Walking a Nanobody Across a β-Strand Face: A Replacement-by-Replacement Study

The target is a YtkA-like domain-containing protein from Chloroflexota, and the binder is a nanobody, a single-domain antibody fragment of 112 residues. Both are numbered sequentially along the chain shown, so the nanobody's numbers do not follow an antibody numbering scheme.

Target sequence: MRNLLIIILLLTLVGCRESAQPTPTRAPDAPRLILEVDPDPPAVGEAALLITLTAPDGQPIDGAQITVRGDMNHAGMQPVMGLSAGSESGVYRVPFRWTMGGDWIITVTASLPDGAQIVETFDLSVES

Starting binder sequence: EVQLVESGGGLVQAGGSLRLSCVASGIVIDNRQMAWYRQPPGNERDWVATILGTRTAYADSVKGRFTVSRDNAKNTLYLQMNSLEPEDTATYYCWDFSNDIWGQGTLVTVSS

In silico complex, binder last:
């Protein structure tokens, strides 16, 4: 009886969130691009964006050039640009800066070594 | 105190060239992330070019015409602008990422 309740609780936690469904639907054989932010939640000031690139077979993709453009949704502010300095095991660090609090649109462009280009957009809220 | 001072703007005919300079003081620009932005008359400030170490990136509207570079010995960031068009008319600003500091700007006017 106790083991069944724990298993049910663990199953619900494991099944709570699965991001794999939305990612594969972009293009069947396209590489995956995942964005993480540091700090999280994002706040005004210096930050780092972590972009993970993986091939459809799960292998990491290194050697890409990553450019990030951040725009605010409604204010007349200039965009903020970030560039990758390099990667390890498909993870790219992009130094960034949140210049104002509010809603941001983040456009990540990855230019792959084979000449392919991936463009993904993300919506983020940045705390003041 | 960190300061950035742009210079090299002026009036130029379409098809001409200019080189903008941004002299930094209070910081050493070596390997730092720095950028050029521009504000056309009556418009918002928009991104032109970024340099981080040896890597560079450009807005699509200026690729192949503009080149960002730096001279560490002179503590100076440059923007070489070739094949200028009237749409390039703007006040150009340099920006230091780490301190979030702007220069005062230098006006570039491209006439037909």
């Amino acid at each position: 009886m106790r083991n069944l309740l724990i298993i049910i609780l663990l199953l619900t936690l494991v099944g709570c969130r699965e991001s794999a469904q939305p990612t594969p639907t972009r293009a069947p054989d396209a590489p995956r691009l995942i964005l993480e932010v540091d700090p999280d939640p994002p706040a005004v000031g210096e930050a780092a964006l972590l972009i993970t690139l993986t091939a459809p077979d799960g292998q990491p993709i290194d050697g890409a050039q990553i450019t990030v453009r951040g725009d605010m949704n409604h204010a007349g502010m200039q965009p903020v640009m970030g560039l990758s300095a390099g990667s390890e095991s498909g993870v790219y660090r992009v130094p960034f800066r949140w210049t104002m609090g509010g809603d941001w649109i983040i456009t990540v462009t990855a230019s792959l070594p084979d000449g392919a280009q991936i463009v993904e957009t993300f919506d983020l809220s940045v705390e003041s | 105190e960190v300061q950035l001072v742009e210079s090299g703007g002026g009036l130029v005919q379409a098809g001409g060239s200019l080189r903008l300079s941004c002299v930094a003081s209070g910081i050493v620009i070596d390997n730092r992330q720095m950028a050029w932005y521009r504000q056309p008359p009556g418009n918002e400030r928009d991104w032109v070019a970024t340099i981080l170490g040896t890597r560079t990136a450009y807005a699509d509207s200026v690729k192949g015409r503009f080149t960002v570079s730096r001279d560490n010995a002179k503590n100076t960031l440059y923007l070489q602008m070739n094949s200028l068009e009237p749409e390039d008319t703007a006040t150009y600003y340099c920006w230091d990422f780490s301190n979030d500091i702007w220069g005062q700007g230098t006006l570039v006017t491209v006439s037909s």

Everything here is computed, not measured: the structures are models, and each effect on binding is judged from how a structure prediction model rated the interface.

In the starting model, the nanobody lay against a patch made mostly of target strands, with a few loop residues at its edge. CDR1 contributed Q33, whose side chain hydrogen-bonded to the backbone of the target's M81. Three framework residues sat nearby: Y37 met the target's Q78 and P79, E44 lay against G76, and W47 covered M81. From CDR2, T50, L52 and A57 gathered around the target's L83, with L52 also reaching A85, while R55 hydrogen-bonded to S84. From CDR3, F97 rested on the target's P95, F96 and R97, S98 made a backbone hydrogen bond to R97, and D100 lay beside R97. This design was the first baseline.

1. The replacements were T to V at position 56 and A to M at position 57, neighbors in CDR2. Together they were predicted to destabilize the complex with the target by a large margin, so the baseline stayed. A57 had rested on the target's L83, with T56 only grazing it. The model found no dependable placement for the variant, so its new contacts cannot be read. One possible reason is that methionine is much bulkier than alanine, but the pair was not separated.

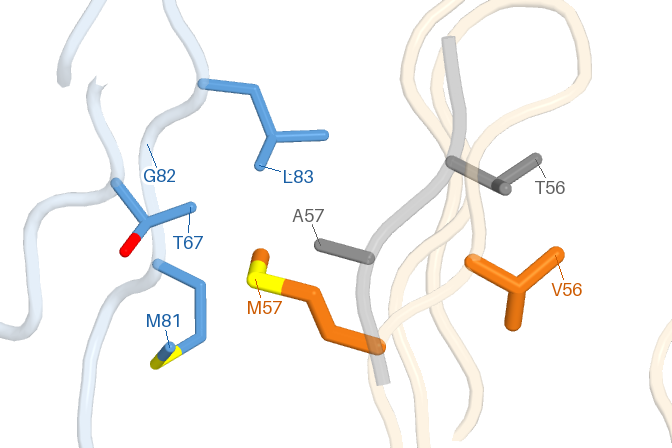
Replacements T to V at position 56 and A to M at position 57, near the target's T67, M81, G82 and L83; old side chains are gray, new ones orange and target residues blue. These views use one predicted model apiece and draw its polar contacts as dashes; the discussion ignores those that don't recur across predictions.

2. The replacement was D to P at position 100, in CDR3. Versus the baseline, the variant was predicted to bind worse, and it was set aside. D100 had lain against the target's R97, an acid beside a base. Proline has no charge to offer there, which may explain the loss, although the variant's own pose was too uncertain to show what replaced the contact.

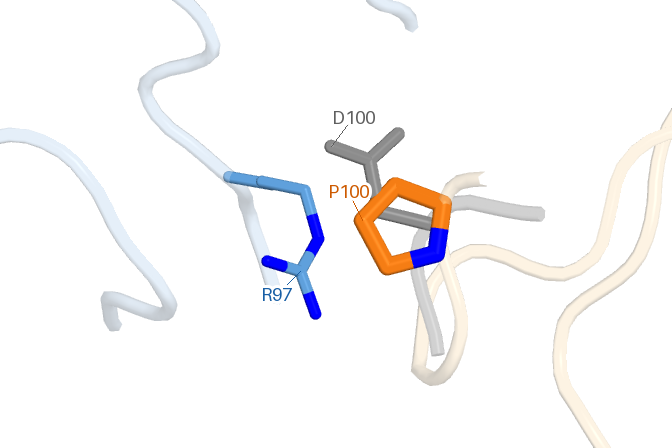
Replacement D to P at position 100, laid onto the earlier design's pose, with the target's R97.

3. The replacement was R to P at position 55, in CDR2. After it, the predicted affinity for the target was about the same, and the baseline kept its arginine. R55 had hydrogen-bonded to the target's S84, through both that residue's backbone and its side chain. P55 gave this up and touched A85 instead, while the binder's W95 came to rest on the target's R97. These new nonpolar contacts may have offset the lost hydrogen bonds.

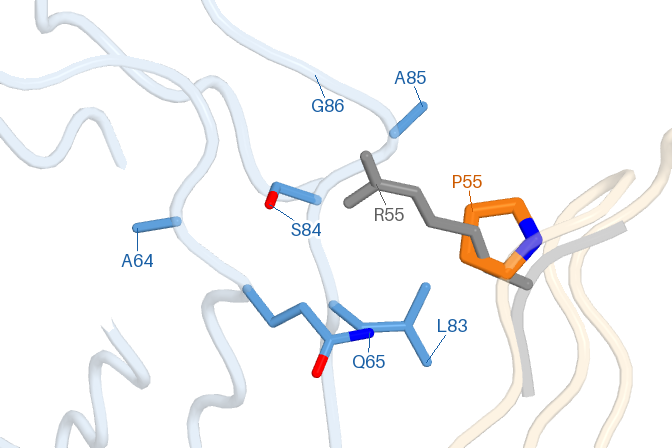
Replacement R to P at position 55, with the target's A64, Q65, L83, S84, A85 and G86.

4. The replacements were T to W at position 50 and R to H at position 55, both in CDR2. As a result, affinity toward the target was predicted to be lost, and heavily; neither was kept. T50 had sat against the target's L83, and R55 had held S84 by hydrogen bonds. No reliable pose emerged for the variant. Tryptophan is far larger than threonine and may not fit, but the histidine could equally share the blame.

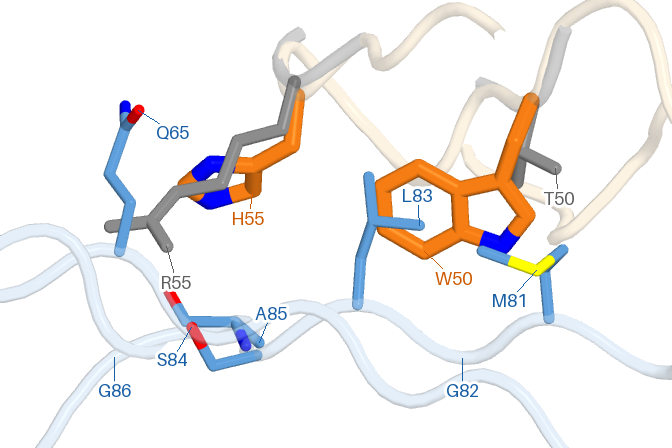
Replacements T to W at position 50 and R to H at position 55, laid onto the earlier design's pose, with the target's Q65, M81, G82, L83, S84, A85 and G86.

5. The replacements were L to Y at position 52 and A to V at position 57, again in CDR2. The predicted outcome was a strongly destabilized complex, and the baseline was unchanged. Both original side chains had touched the target's L83, and L52 had also covered A85. The variant's contacts could not be modelled with confidence. Both newcomers are larger than what they replaced, so crowding is a fair guess, though not one that can be pinned on either.

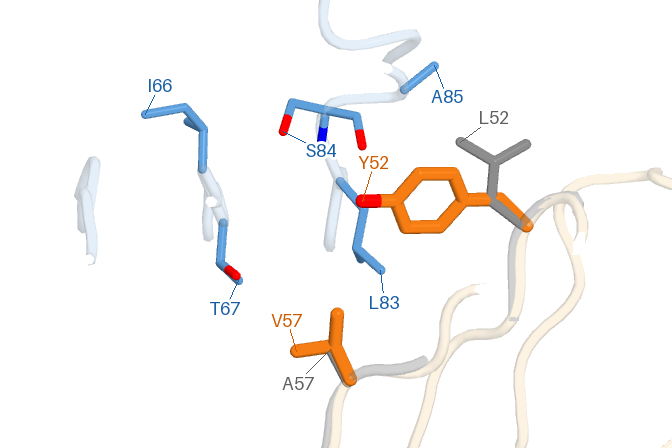
Replacements L to Y at position 52 and A to V at position 57, laid onto the earlier design's pose, with the target's I66, T67, L83, S84 and A85.

6. The replacements were T to Y at position 56, in CDR2, and N to Q at position 99, in CDR3. Versus the baseline, the variant was predicted to bind about equally well, and it was not carried forward. T56 had only brushed the target's L83; Y56 made a backbone hydrogen bond to the target's Q65. N99 had grazed R97, and Q99 held no lasting contact. Both positions began with little to lose, which may be why so little changed.

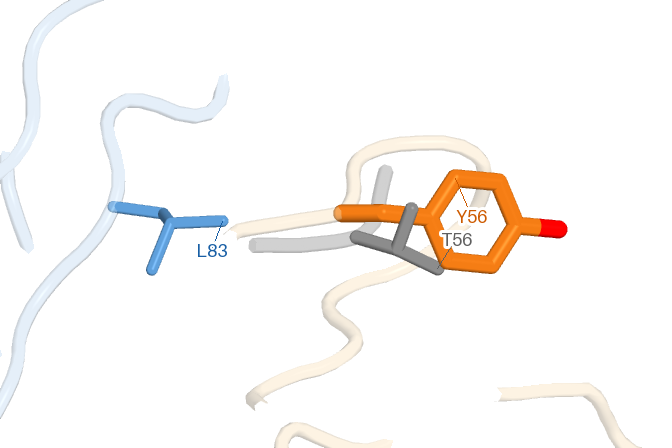
Replacement T to Y at position 56, with the target's L83.

7. The replacements were T to D at position 50 and L to K at position 52, both in CDR2. After them, the predicted affinity for the target was far lower, and the baseline stood. T50 and L52 had both lain on the target's L83, with L52 extending to A85. The variant settled into no trustworthy pose. Placing charge against these nonpolar side chains is a likely cost, but the two changes cannot be told apart.

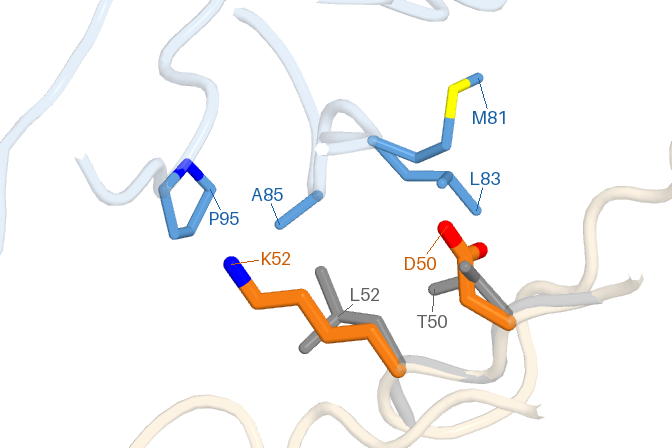
Replacements T to D at position 50 and L to K at position 52, laid onto the earlier design's pose, with the target's M81, L83, A85 and P95.

8. The replacement was F to L at position 97, in CDR3. As a result, affinity toward the target was predicted to be gained by a large margin, and L97 entered the baseline. The residue's own contacts were the same before and after: the target's P95, F96 and R97, plus a backbone hydrogen bond to R97. The differences lay elsewhere. Q33 now also touched the target's G82 and hydrogen-bonded to the backbone of L83, and L52 reached P95. Leucine stays nonpolar but is smaller than phenylalanine, which may have let the rest of the binder settle closer.

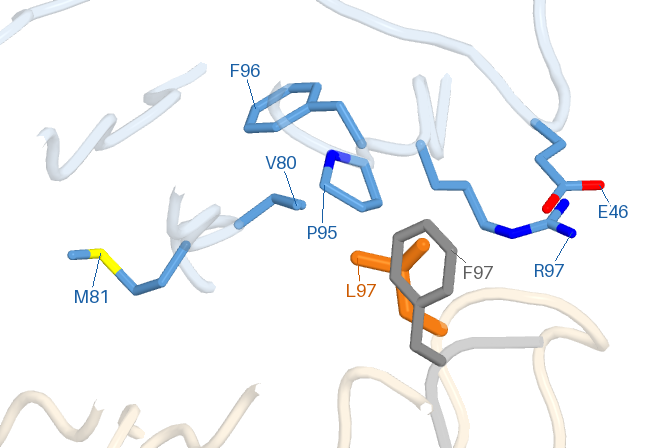
Replacement F to L at position 97, with the target's E46, V80, M81, P95, F96 and R97.

9. The replacement was R to Y at position 55, in CDR2. It was predicted to destabilize the complex greatly, and the baseline kept R55. In this baseline the arginine did more than in the starting design: it lay along the target's Q65 and L83 and hydrogen-bonded to the backbone of I66 and S84. Tyrosine lacks arginine's charge and has fewer hydrogen-bonding groups, so it may not replace this network. The variant's pose was too unsure to show what it did instead.

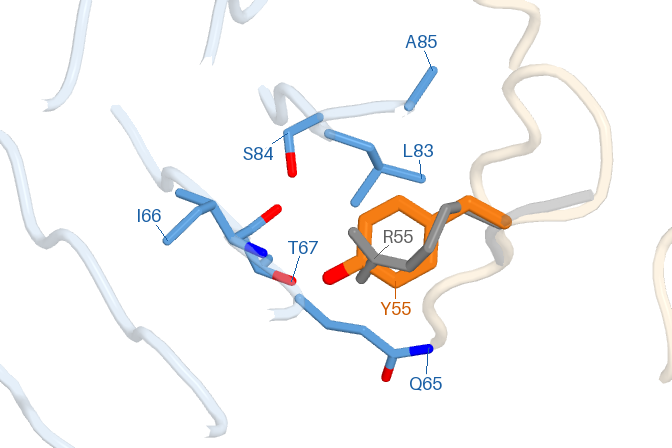
Replacement R to Y at position 55, laid onto the earlier design's pose, with the target's Q65, I66, T67, L83, S84 and A85.

10. The replacements were I to E at position 51, in CDR2, and D to E at position 100, in CDR3. Versus the baseline, the variant was predicted to bind far worse, and neither was adopted. I51 had made only slight contact with the target's L83, while D100 lay against R97. The variant gave no dependable pose. Since E100 keeps the negative charge, the new charge at 51, near a nonpolar leucine, is the likelier suspect, but this was not tested alone.

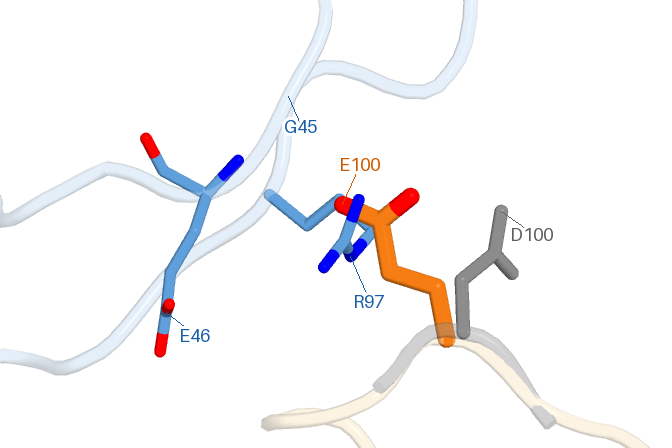
Replacement D to E at position 100, laid onto the earlier design's pose, with the target's G45, E46 and R97.

11. The replacements were Q to V at position 33, in CDR1, and D to E at position 100, in CDR3. After them, the affinity for the target was predicted to be much lower, leaving the baseline as it was. Q33 had hydrogen-bonded to the backbone of the target's M81 and L83 and touched G82; D100 had rested on R97. Valine's side chain cannot hydrogen-bond, which offers a plausible reason, but with no reliable pose and two changes, the cause stays open.

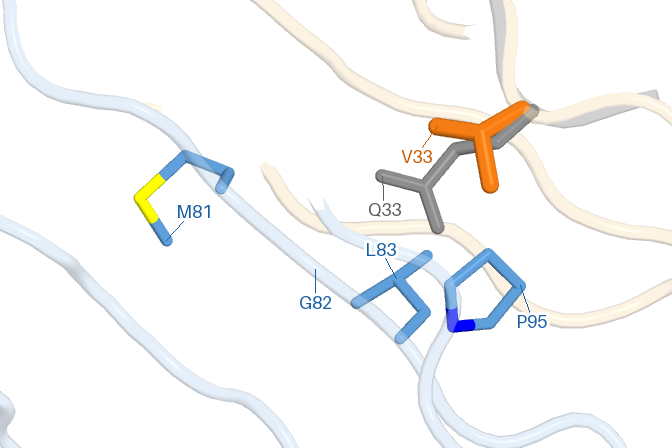
Replacement Q to V at position 33, laid onto the earlier design's pose, with the target's M81, G82, L83 and P95.

12. The replacement was A to T at position 57, in CDR2. As a result, affinity toward the target was predicted to be lost on a large scale, and A57 remained. The alanine had only light contact with the target's L83, so the contacts alone do not account for so big a drop. Threonine is larger and more polar, and there may be little room for it. The model could not place the variant well enough to check.

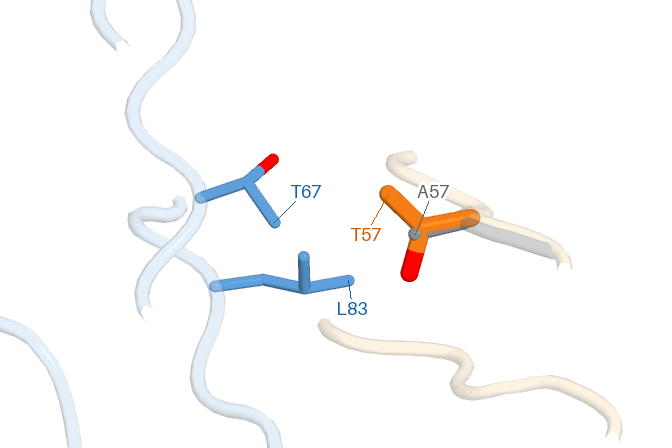
Replacement A to T at position 57, laid onto the earlier design's pose, with the target's T67 and L83.

13. The replacements were I to H at position 51 and L to P at position 52, side by side in CDR2. The predicted outcome was severe destabilization of the complex, and the baseline did not move. L52 had covered the target's L83, A85 and P95, while I51 just grazed L83. Proline is smaller than leucine and may cover less of that nonpolar surface, but the histidine changed too, and no steady pose was available to decide between them.

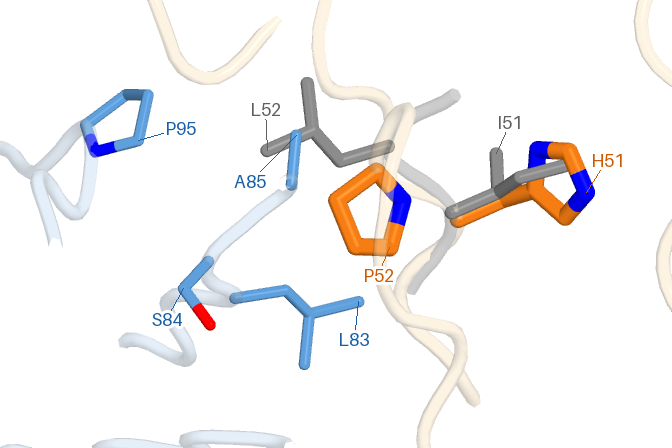
Replacements I to H at position 51 and L to P at position 52, laid onto the earlier design's pose, with the target's L83, S84, A85 and P95.

14. The replacements were R to H at position 55 and A to T at position 57, both in CDR2. Versus the baseline, the variant was predicted to bind far worse, and both were dropped. R55 had been touching the target's Q65 and L83 and hydrogen-bonding to the backbone of I66 and S84; A57 had lightly met L83. T57 had already been costly alone, so this result says little about H55. The variant's contacts were again unreadable.

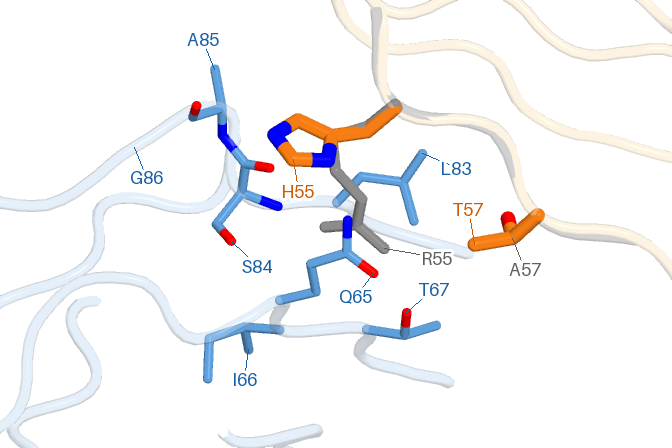
Replacements R to H at position 55 and A to T at position 57, laid onto the earlier design's pose, with the target's Q65, I66, T67, L83, S84, A85 and G86.

15. The replacements were S to R at position 98 and D to S at position 100, both in CDR3. After them, the affinity for the target was predicted to be higher, and both joined the baseline. S98 had hydrogen-bonded to the target's E46 and, through its backbone, to R97. R98 kept the backbone bond, but no bond to E46 was seen in this model. S100 still rested on R97, as D100 had. The listed contacts therefore do not explain the gain; a positive charge near the acidic E46 may help.

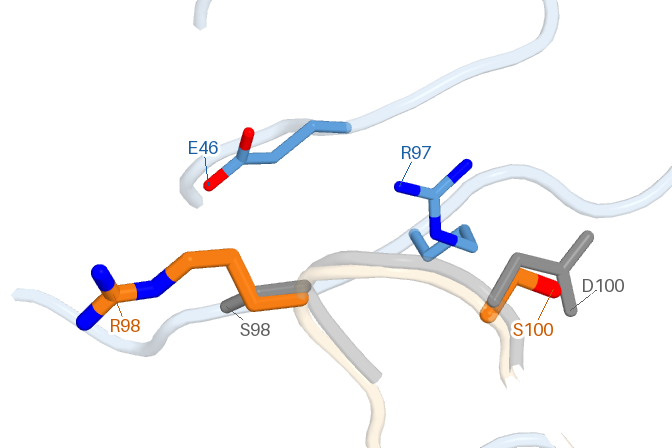
Replacements S to R at position 98 and D to S at position 100, with the target's E46 and R97.

16. The replacements were T to D at position 50 and T to I at position 56, both in CDR2. As a result, affinity toward the target was predicted to be lost, again by a large margin, and the baseline was kept. T50 had sat on the target's L83; D50 shifted to M81. I56 had no stable contact where T56 had grazed L83, and the binder's W95 let go of R97. An acid among nonpolar target side chains is a plausible cause, though the two changes came together.

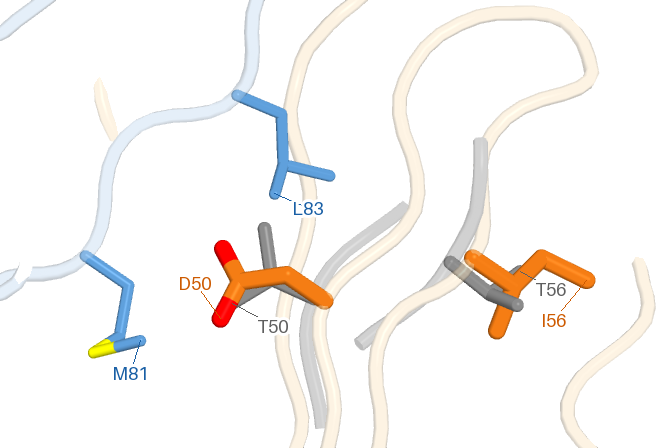
Replacements T to D at position 50 and T to I at position 56, with the target's M81 and L83.

17. The replacements were N to S at position 99 and S to D at position 100, both in CDR3. Together they were predicted to stabilize the complex with the target, a plain gain, and both were carried forward. Position 100 thus returned to its original aspartate. S99 grazed the target's R97 just as N99 had, and D100 lay against R97 as S100 had. The contacts look alike, but aspartate restores a negative charge beside a positive one, which may account for some of the gain.

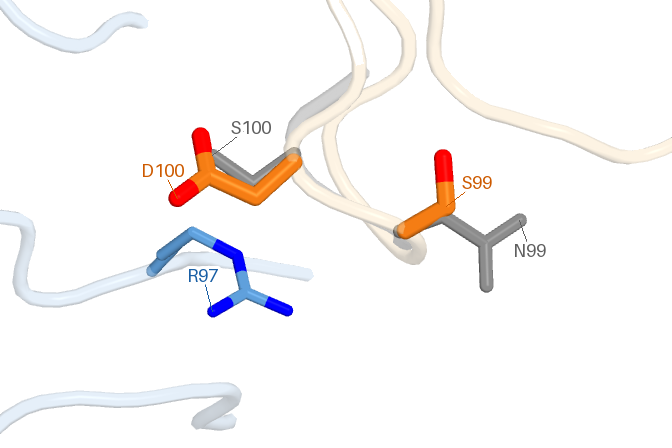
Replacements N to S at position 99 and S to D at position 100, with the target's R97.

18. The replacements were L to M at position 52, in CDR2, and R to K at position 98, in CDR3. Versus the baseline, the variant was predicted to bind about equally well, so L52 and R98 stayed. M52 covered the same target residues as L52: L83, A85 and P95. R98, which in this baseline formed a salt bridge with the target's E46, gave way to K98 with the same salt bridge and the same backbone bond to R97. Each swap kept the character of the side chain, nonpolar in one case and positive in the other, which fits the even result.

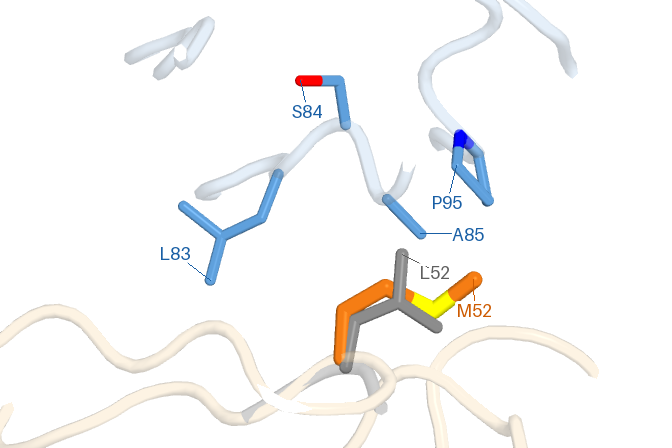
Replacement L to M at position 52, with the target's L83, S84, A85 and P95.

The best design overall was the baseline set in round 17. It differs from the start at three CDR3 positions, L97, R98 and S99, and is predicted to bind far better than the starting design.

Final binder sequence: EVQLVESGGGLVQAGGSLRLSCVASGIVIDNRQMAWYRQPPGNERDWVATILGTRTAYADSVKGRFTVSRDNAKNTLYLQMNSLEPEDTATYYCWDLRSDIWGQGTLVTVSS

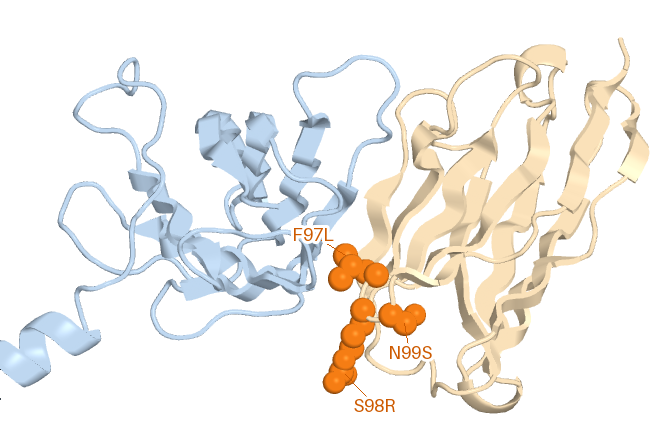
The whole final complex, with the target in pale blue, the binder in pale orange, and the side chains that differ from the start as orange spheres.

What does this target want from a binder? The predictions favor a nonpolar CDR3 tip flanked by charge. At position 97, leucine suits the target's P95 and F96 better than phenylalanine, the clearest single lesson here. At 98, a positive side chain, arginine or lysine, can pair with the target's E46, though its benefit was never isolated. At 100, aspartate beside the target's R97 is the favored choice: proline was worse, while serine appeared only in mixed rounds.

CDR2 needs restraint. Position 52 should stay nonpolar to cover the target's L83, A85 and P95; leucine and methionine both served, while tyrosine, lysine and proline appeared only in failing pairs. Position 57 should stay small, since threonine alone was costly. Position 50 is best left as threonine, because pairs bringing in tryptophan or aspartate all fared badly. Arginine at 55 is the safe choice once L97 is present, even though proline was tolerated in the starting design. In CDR1, Q33 is worth keeping for its hydrogen bonds to the target's backbone, though its one replacement was tested only in company. The framework contacts from Y37, E44 and W47 were never varied, so their importance remains untested.

Above all, the predictions advise against bulk or charge facing the target's L83, and in favor of charge where the target's E46 and R97 can answer it.